Engineer: The target is a DUF1934 domain-containing protein from Bacillaceae: MSLRPAEQMPVKIKIKTEIHQDGNKETFEFITFGRYYQKGENSFLQYEEALEEGRINTTVKISGQEVLILRSGVIKMRMRFQEQKTLAGTYETPYGVLQTSASTKRLNKSLNKNTGSLELVYDLQMQGQDSGTYYMTIRYEEDGK

The starting design is a 63-residue minibinder: MTPWEEGFEFIQNAMAEASKGYPREKARVEMLDRRWNENAGDLAVRQKTFRQLVEVLMRFYAP

Where does it sit?

Analyst: Mostly across the target's strands. Binder helix 1 lies against target Tyr95, Leu98 and Gln129, while helix 3 covers Tyr91, Met126 and Tyr134 and reaches acidic Asp22 and Glu26. All structures and binding effects here are computed, and confirming them would take experiments.

Engineer: With the start as our reference, what do F10R, I11G, R59M and F60E do?

Analyst: They are predicted to impair binding severely, leaving no reliable pose. Binder Phe10 and Ile11 had covered target Leu98, and binder Arg59 had paired with target Glu26. No single swap can be blamed.

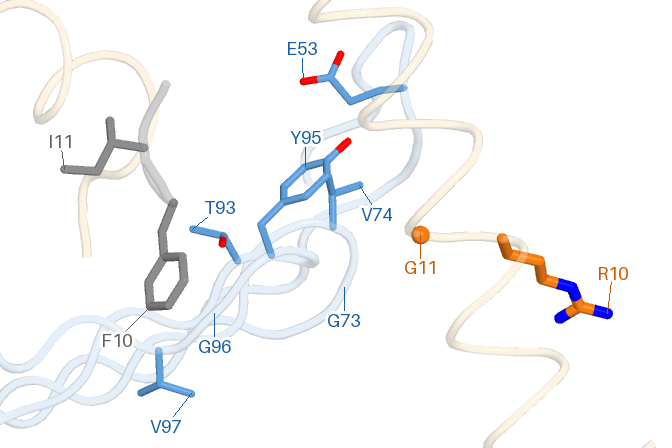
F10R and I11G overlaid on the reference pose near target Tyr95, with old side chains gray, new ones orange and target residues blue. Here and below, any dashes link polar atoms that lie close in one sampled model; a bond that most other predictions lack is treated as absent in the text.

Engineer: And W4S?

Analyst: It is predicted to be very harmful. Binder Trp4 rests on target Gln129, whereas serine only grazes Gln127, and binder Pro3 loses its backbone hydrogen bond there. Serine is probably too small.

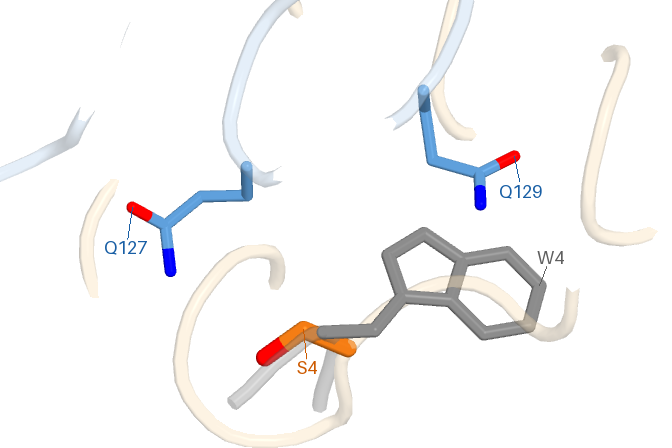
W4S beside target Gln127 and Gln129.

Engineer: F10N with F50T?

Analyst: The pair is predicted to impair binding greatly, with no dependable pose. Smaller polar groups replace rings that covered target Leu98 and Met126, presumably sacrificing hydrophobic packing on both helices.

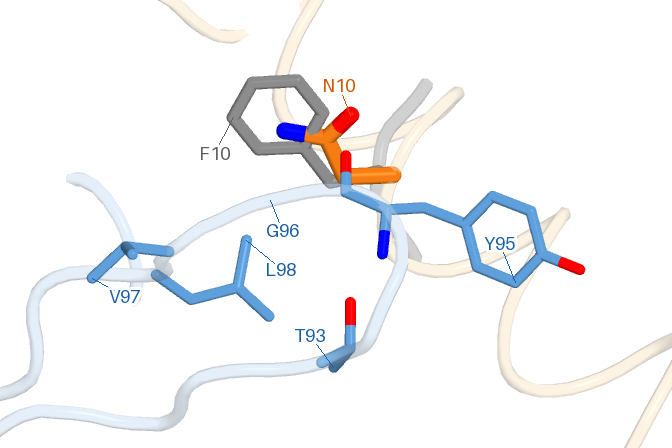
F10N near target Tyr95 and Leu98.

Engineer: What about N13D and A62G?

Analyst: Here they are predicted to be very harmful. Binder Asn13 had touched target Tyr95, and binder Ala62 had met target Phe28 and Arg71. Without a trustworthy new pose, the cause is unclear.

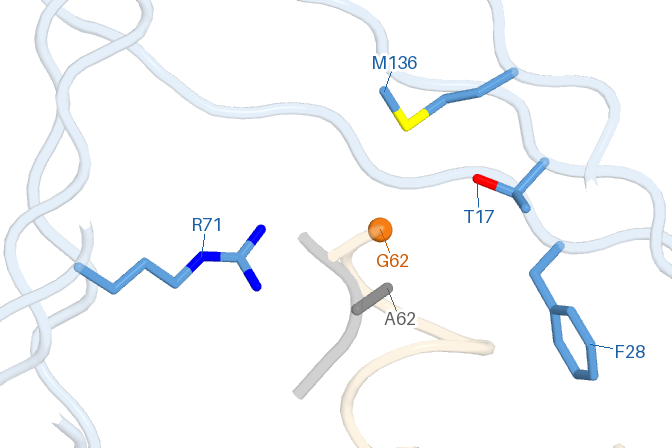
A62G near target Phe28 and Arg71.

Engineer: M58S, in helix 3?

Analyst: This swap is predicted to improve binding, and the variant becomes the reference. Methionine lay against target Tyr91 and Tyr134; serine hydrogen-bonds to Tyr134. Binder Tyr22 and Glu55 also gain hydrogen bonds, so the benefit may be partly indirect.

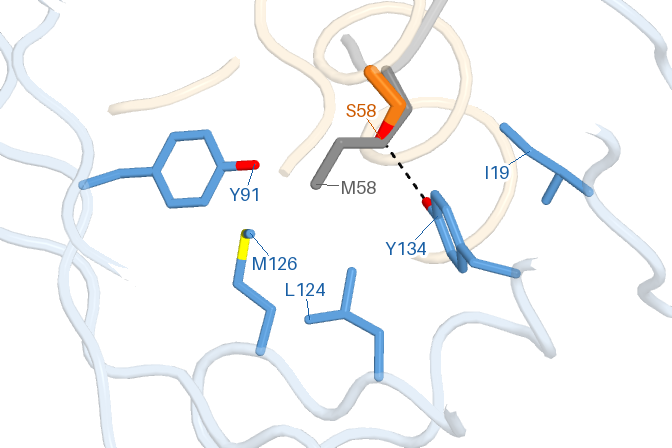
M58S beside target Tyr91 and Tyr134.

Engineer: How does E55L compare?

Analyst: It is predicted to be harmless, and the reference stays. Leucine removes a negative charge near target Glu26 and reaches Ile19 and Phe28, but forfeits a hydrogen bond to Gln21. These effects may cancel.

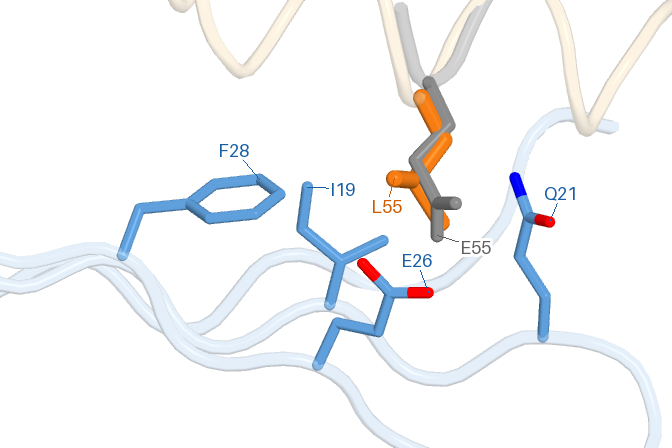
E55L among target Ile19, Gln21, Glu26 and Phe28.

Engineer: And Y61F?

Analyst: That is predicted to impair binding sharply. The ring still meets target Ile56 and Ile75, but hydrogen bonds to Glu53 and the Val74 and Ile75 backbone vanish. The hydroxyl seems to matter in this setting.

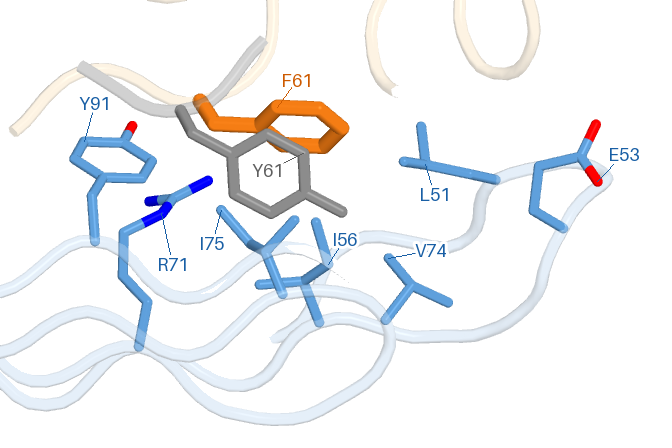
Y61F near target Glu53, Val74 and Ile75.

Engineer: W4L with F10I?

Analyst: Together they are predicted to be helpful, giving a new reference. Binder Leu4 keeps the contact with target Gln129, and binder Ile10 adds target Thr93 to the old ring's partners. Binder Gln47 also gains a hydrogen bond to target Gln129. Apparently neither position needs an aromatic ring.

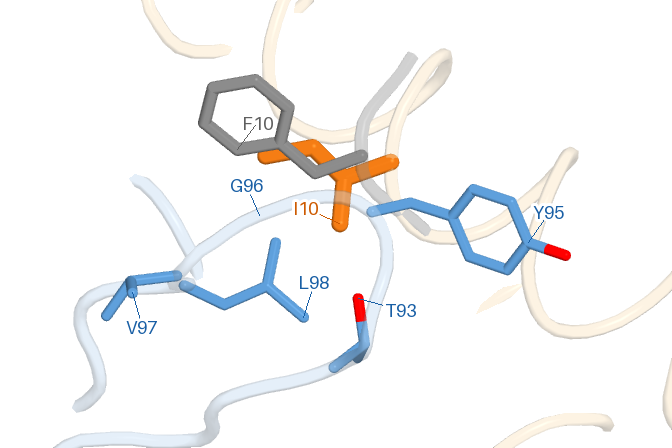
F10I beside target Thr93, Tyr95 and Leu98.

Engineer: L4Y, R51Y, S58W and Y61F?

Analyst: This variant is predicted to be very harmful. Binder Trp58 makes broad contacts, but position 51 loses its salt bridge to target Asp22, and position 61 its hydrogen bond to target Glu53. Extra packing apparently cannot compensate.

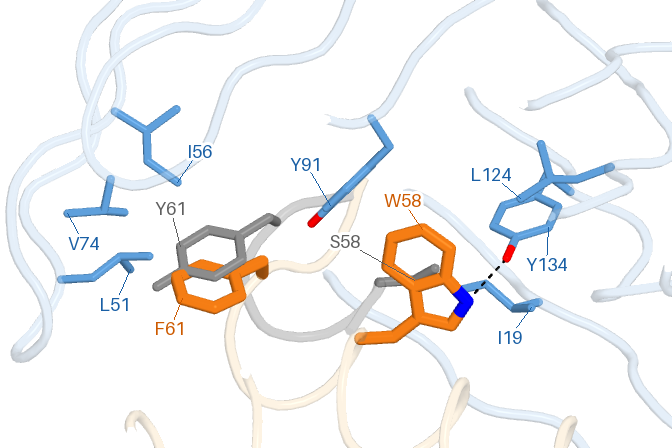
Y61F and S58W near target Ile56, Tyr91 and Tyr134.

Engineer: L4M, I10L, L57Q and R59K?

Analyst: They are predicted to impair binding heavily, and no convincing pose emerges. L57Q is a plausible but unisolated cause, putting a polar amide where leucine met target Tyr91 and Met126.

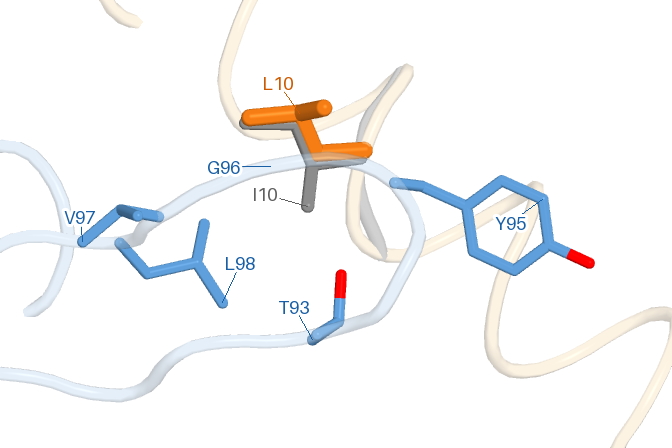
I10L overlaid on the reference pose near target Tyr95 and Leu98.

Engineer: N13R, R59A, Y61F and P63I?

Analyst: The set is predicted to leave binding about unchanged, so the reference holds. Binder Phe61 lacks the hydrogen bond to target Glu53, but binder Ile63 reaches target Tyr91 and Leu124, and its backbone bonds to Tyr122. That may offset the missing hydroxyl.

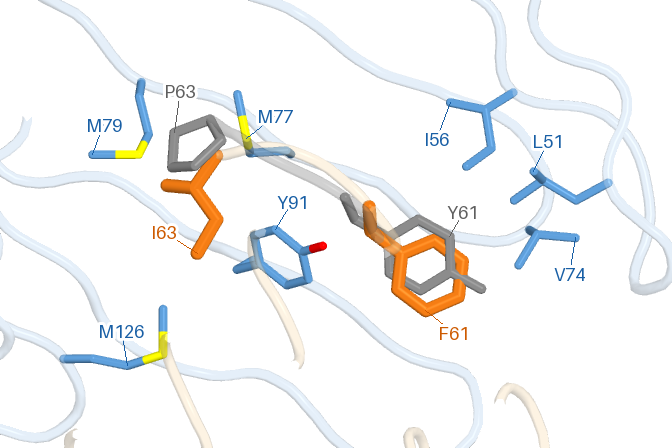
Y61F and P63I near target Leu51, Ile56 and Tyr91.

Engineer: L4N with P63Y?

Analyst: These are predicted to be harmful. Binder Tyr63 finds target Met77 and Met136, but binder Asn4 only brushes target Gln129, where leucine had packed. The loss may outweigh the gain.

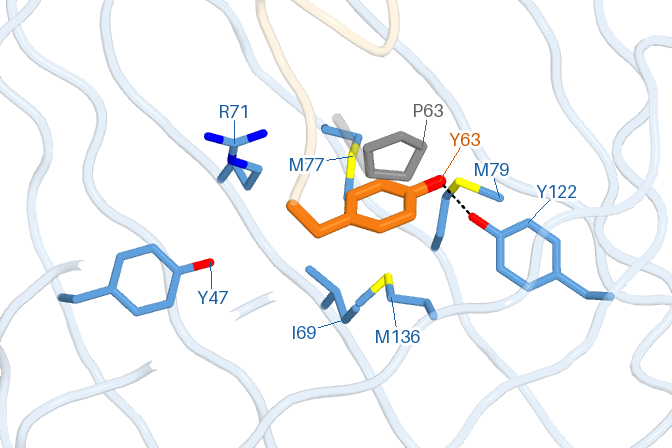
P63Y near target Met77 and Met136, with the old binder overlaid on the new pose.

Engineer: K48M alone?

Analyst: It is predicted to impair binding severely, with no reliable pose. Binder Lys48 lies against target Asp22, so its positive charge may matter, though this contact hardly explains so large an effect.

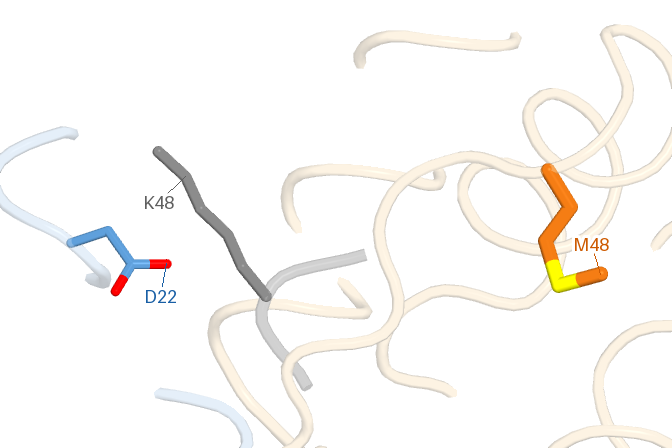
K48M overlaid on the reference pose beside target Asp22.

Engineer: N13D with E55L?

Analyst: They are predicted to be harmless, and are not carried forward. Binder Asp13 still touches target Tyr95, while position 55 trades target Glu26 for Ile19. Removing the like charge again brings no evident gain.

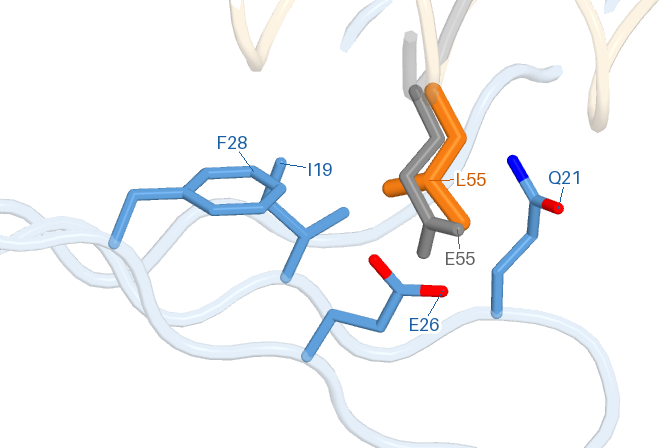
E55L near target Ile19 and Glu26.

Engineer: L4T, R51Q, L57I and R59M?

Analyst: This combination is predicted to be very harmful. Positions 57 and 59 keep their partners, but binder Thr4 scarcely reaches target Gln129, and neutral binder Gln51 cannot form the salt bridge to target Asp22. Those losses are the likelier causes.

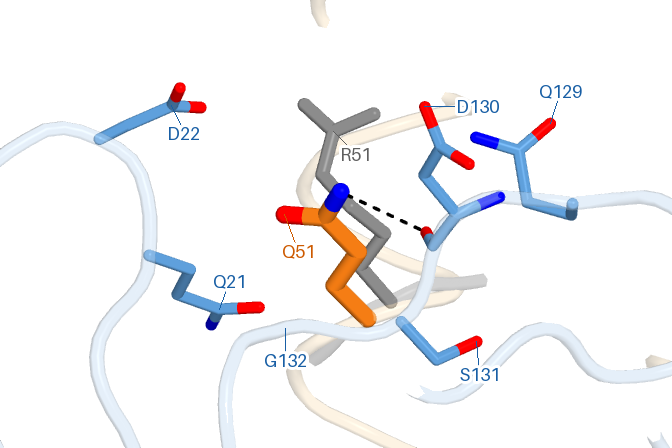
R51Q near target Gln21, Asp22 and Asp130.

Engineer: What does I10E do?

Analyst: It is predicted to impair binding. Glutamate keeps target Tyr95, Gly96 and Leu98 but loses Thr93. A charge probably suits this largely nonpolar patch poorly.

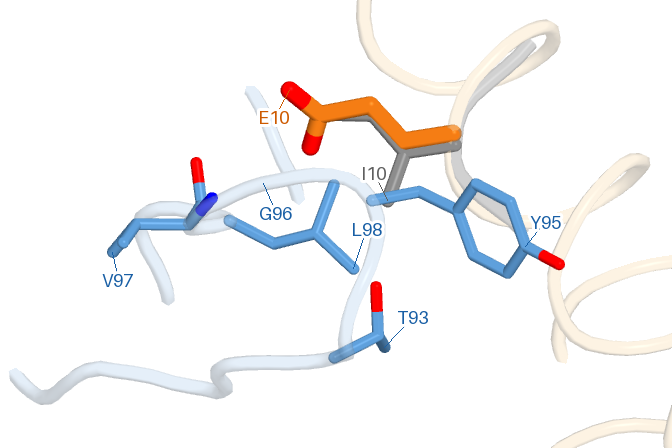
I10E beside target Thr93, Tyr95 and Leu98.

Engineer: L4P, G7L, I10M and I11L?

Analyst: They are predicted to impair binding greatly. Binder Leu7 gains packing against target Leu98, but binder Leu11 nearly loses it, Pro4 has no lasting contact, and Pro3 loses its hydrogen bond. Proline may distort the start of helix 1.

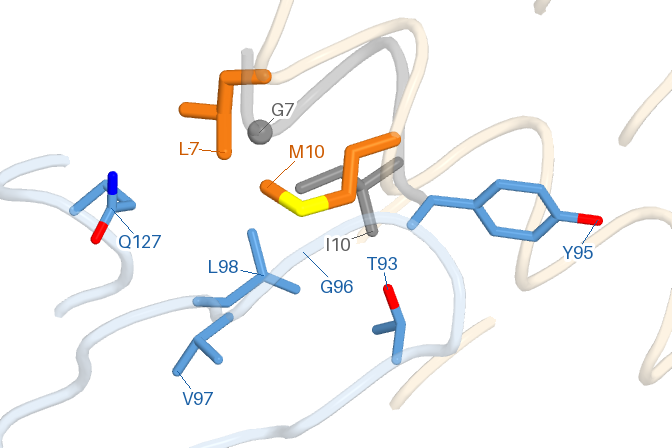
I10M and G7L near target Tyr95, Leu98 and Gln127.

Engineer: F50N with R59V?

Analyst: The pair is predicted to be harmful. Binder Val59 keeps the contact with target Phe28, but binder Asn50 only skims target Gln129, where the ring had also covered Met126 and Gln127. Losing that cover probably costs most.

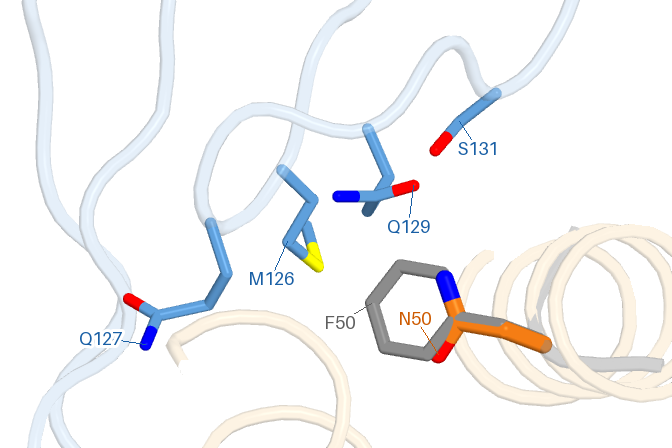
F50N beside target Met126, Gln127 and Gln129.

Engineer: N13D, Y22H, S58M and A62G?

Analyst: They are predicted to improve binding, making this the reference. In a binder loop, His22 gains a hydrogen bond to target Glu52. Binder Met58 trades serine's hydrogen bond for packing across target Ile19, Tyr91 and Tyr134, and binder Gly62 bonds through its backbone to target Tyr91 as well as Arg71. No swap earns sole credit. N13D with A62G fared badly earlier, and methionine had lost to serine, so context seems to matter.

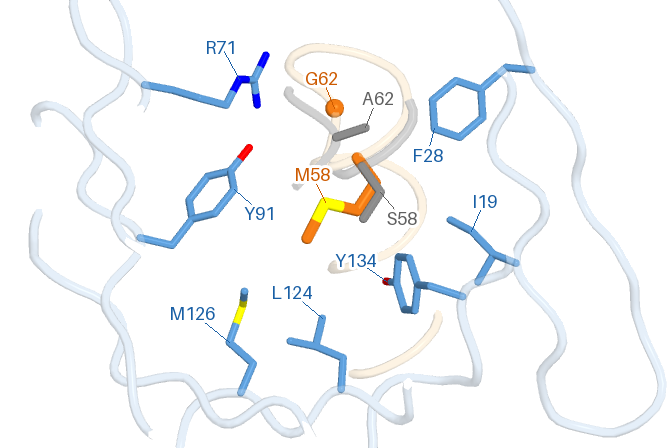
S58M and A62G near target Ile19, Arg71, Tyr91 and Tyr134.

Engineer: Which design is best overall?

Analyst: That variant, which is predicted to bind far better than the start. It carries W4L, F10I, N13D, Y22H and A62G: MTPLEEGFEIIQDAMAEASKGHPREKARVEMLDRRWNENAGDLAVRQKTFRQLVEVLMRFYGP

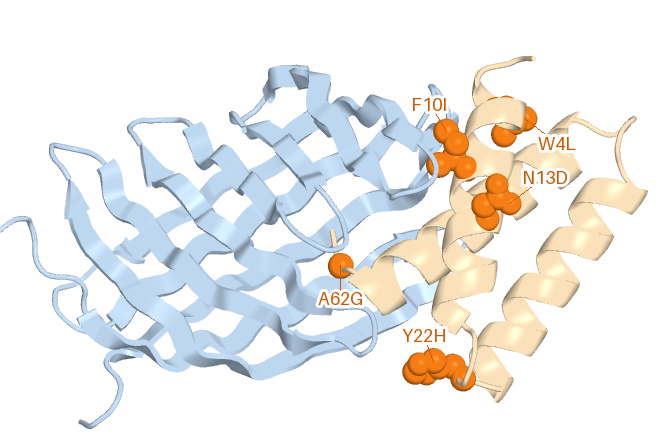
The final complex, with the target pale blue, the binder pale orange and side chains that differ from the start as orange spheres.

Engineer: So what does this target want from a binder?

Analyst: The predictions favor hydrophobic packing from two helices. On helix 1, that means leucine at position 4 against target Gln129, and isoleucines at 10 and 11 over target Leu98. On helix 3, binder Phe50, Val54 and Leu57 cover target Met126, while binder Lys48 and Arg51 supply positive charge beside target Asp22.

Near the binder's end, they favor tyrosine at 61 against target Ile75, although phenylalanine is tolerated alongside other swaps, and a backbone that can hydrogen-bond to target Arg71. Binder position 58 takes serine or methionine depending on context, and 13 and 55 look more permissive.

They disfavor small polar residues or proline at binder position 4, polar or charged residues at 10, polar ones at 50, and removing the charge at 48 or 51. Extra contacts elsewhere are not expected to make up for those losses.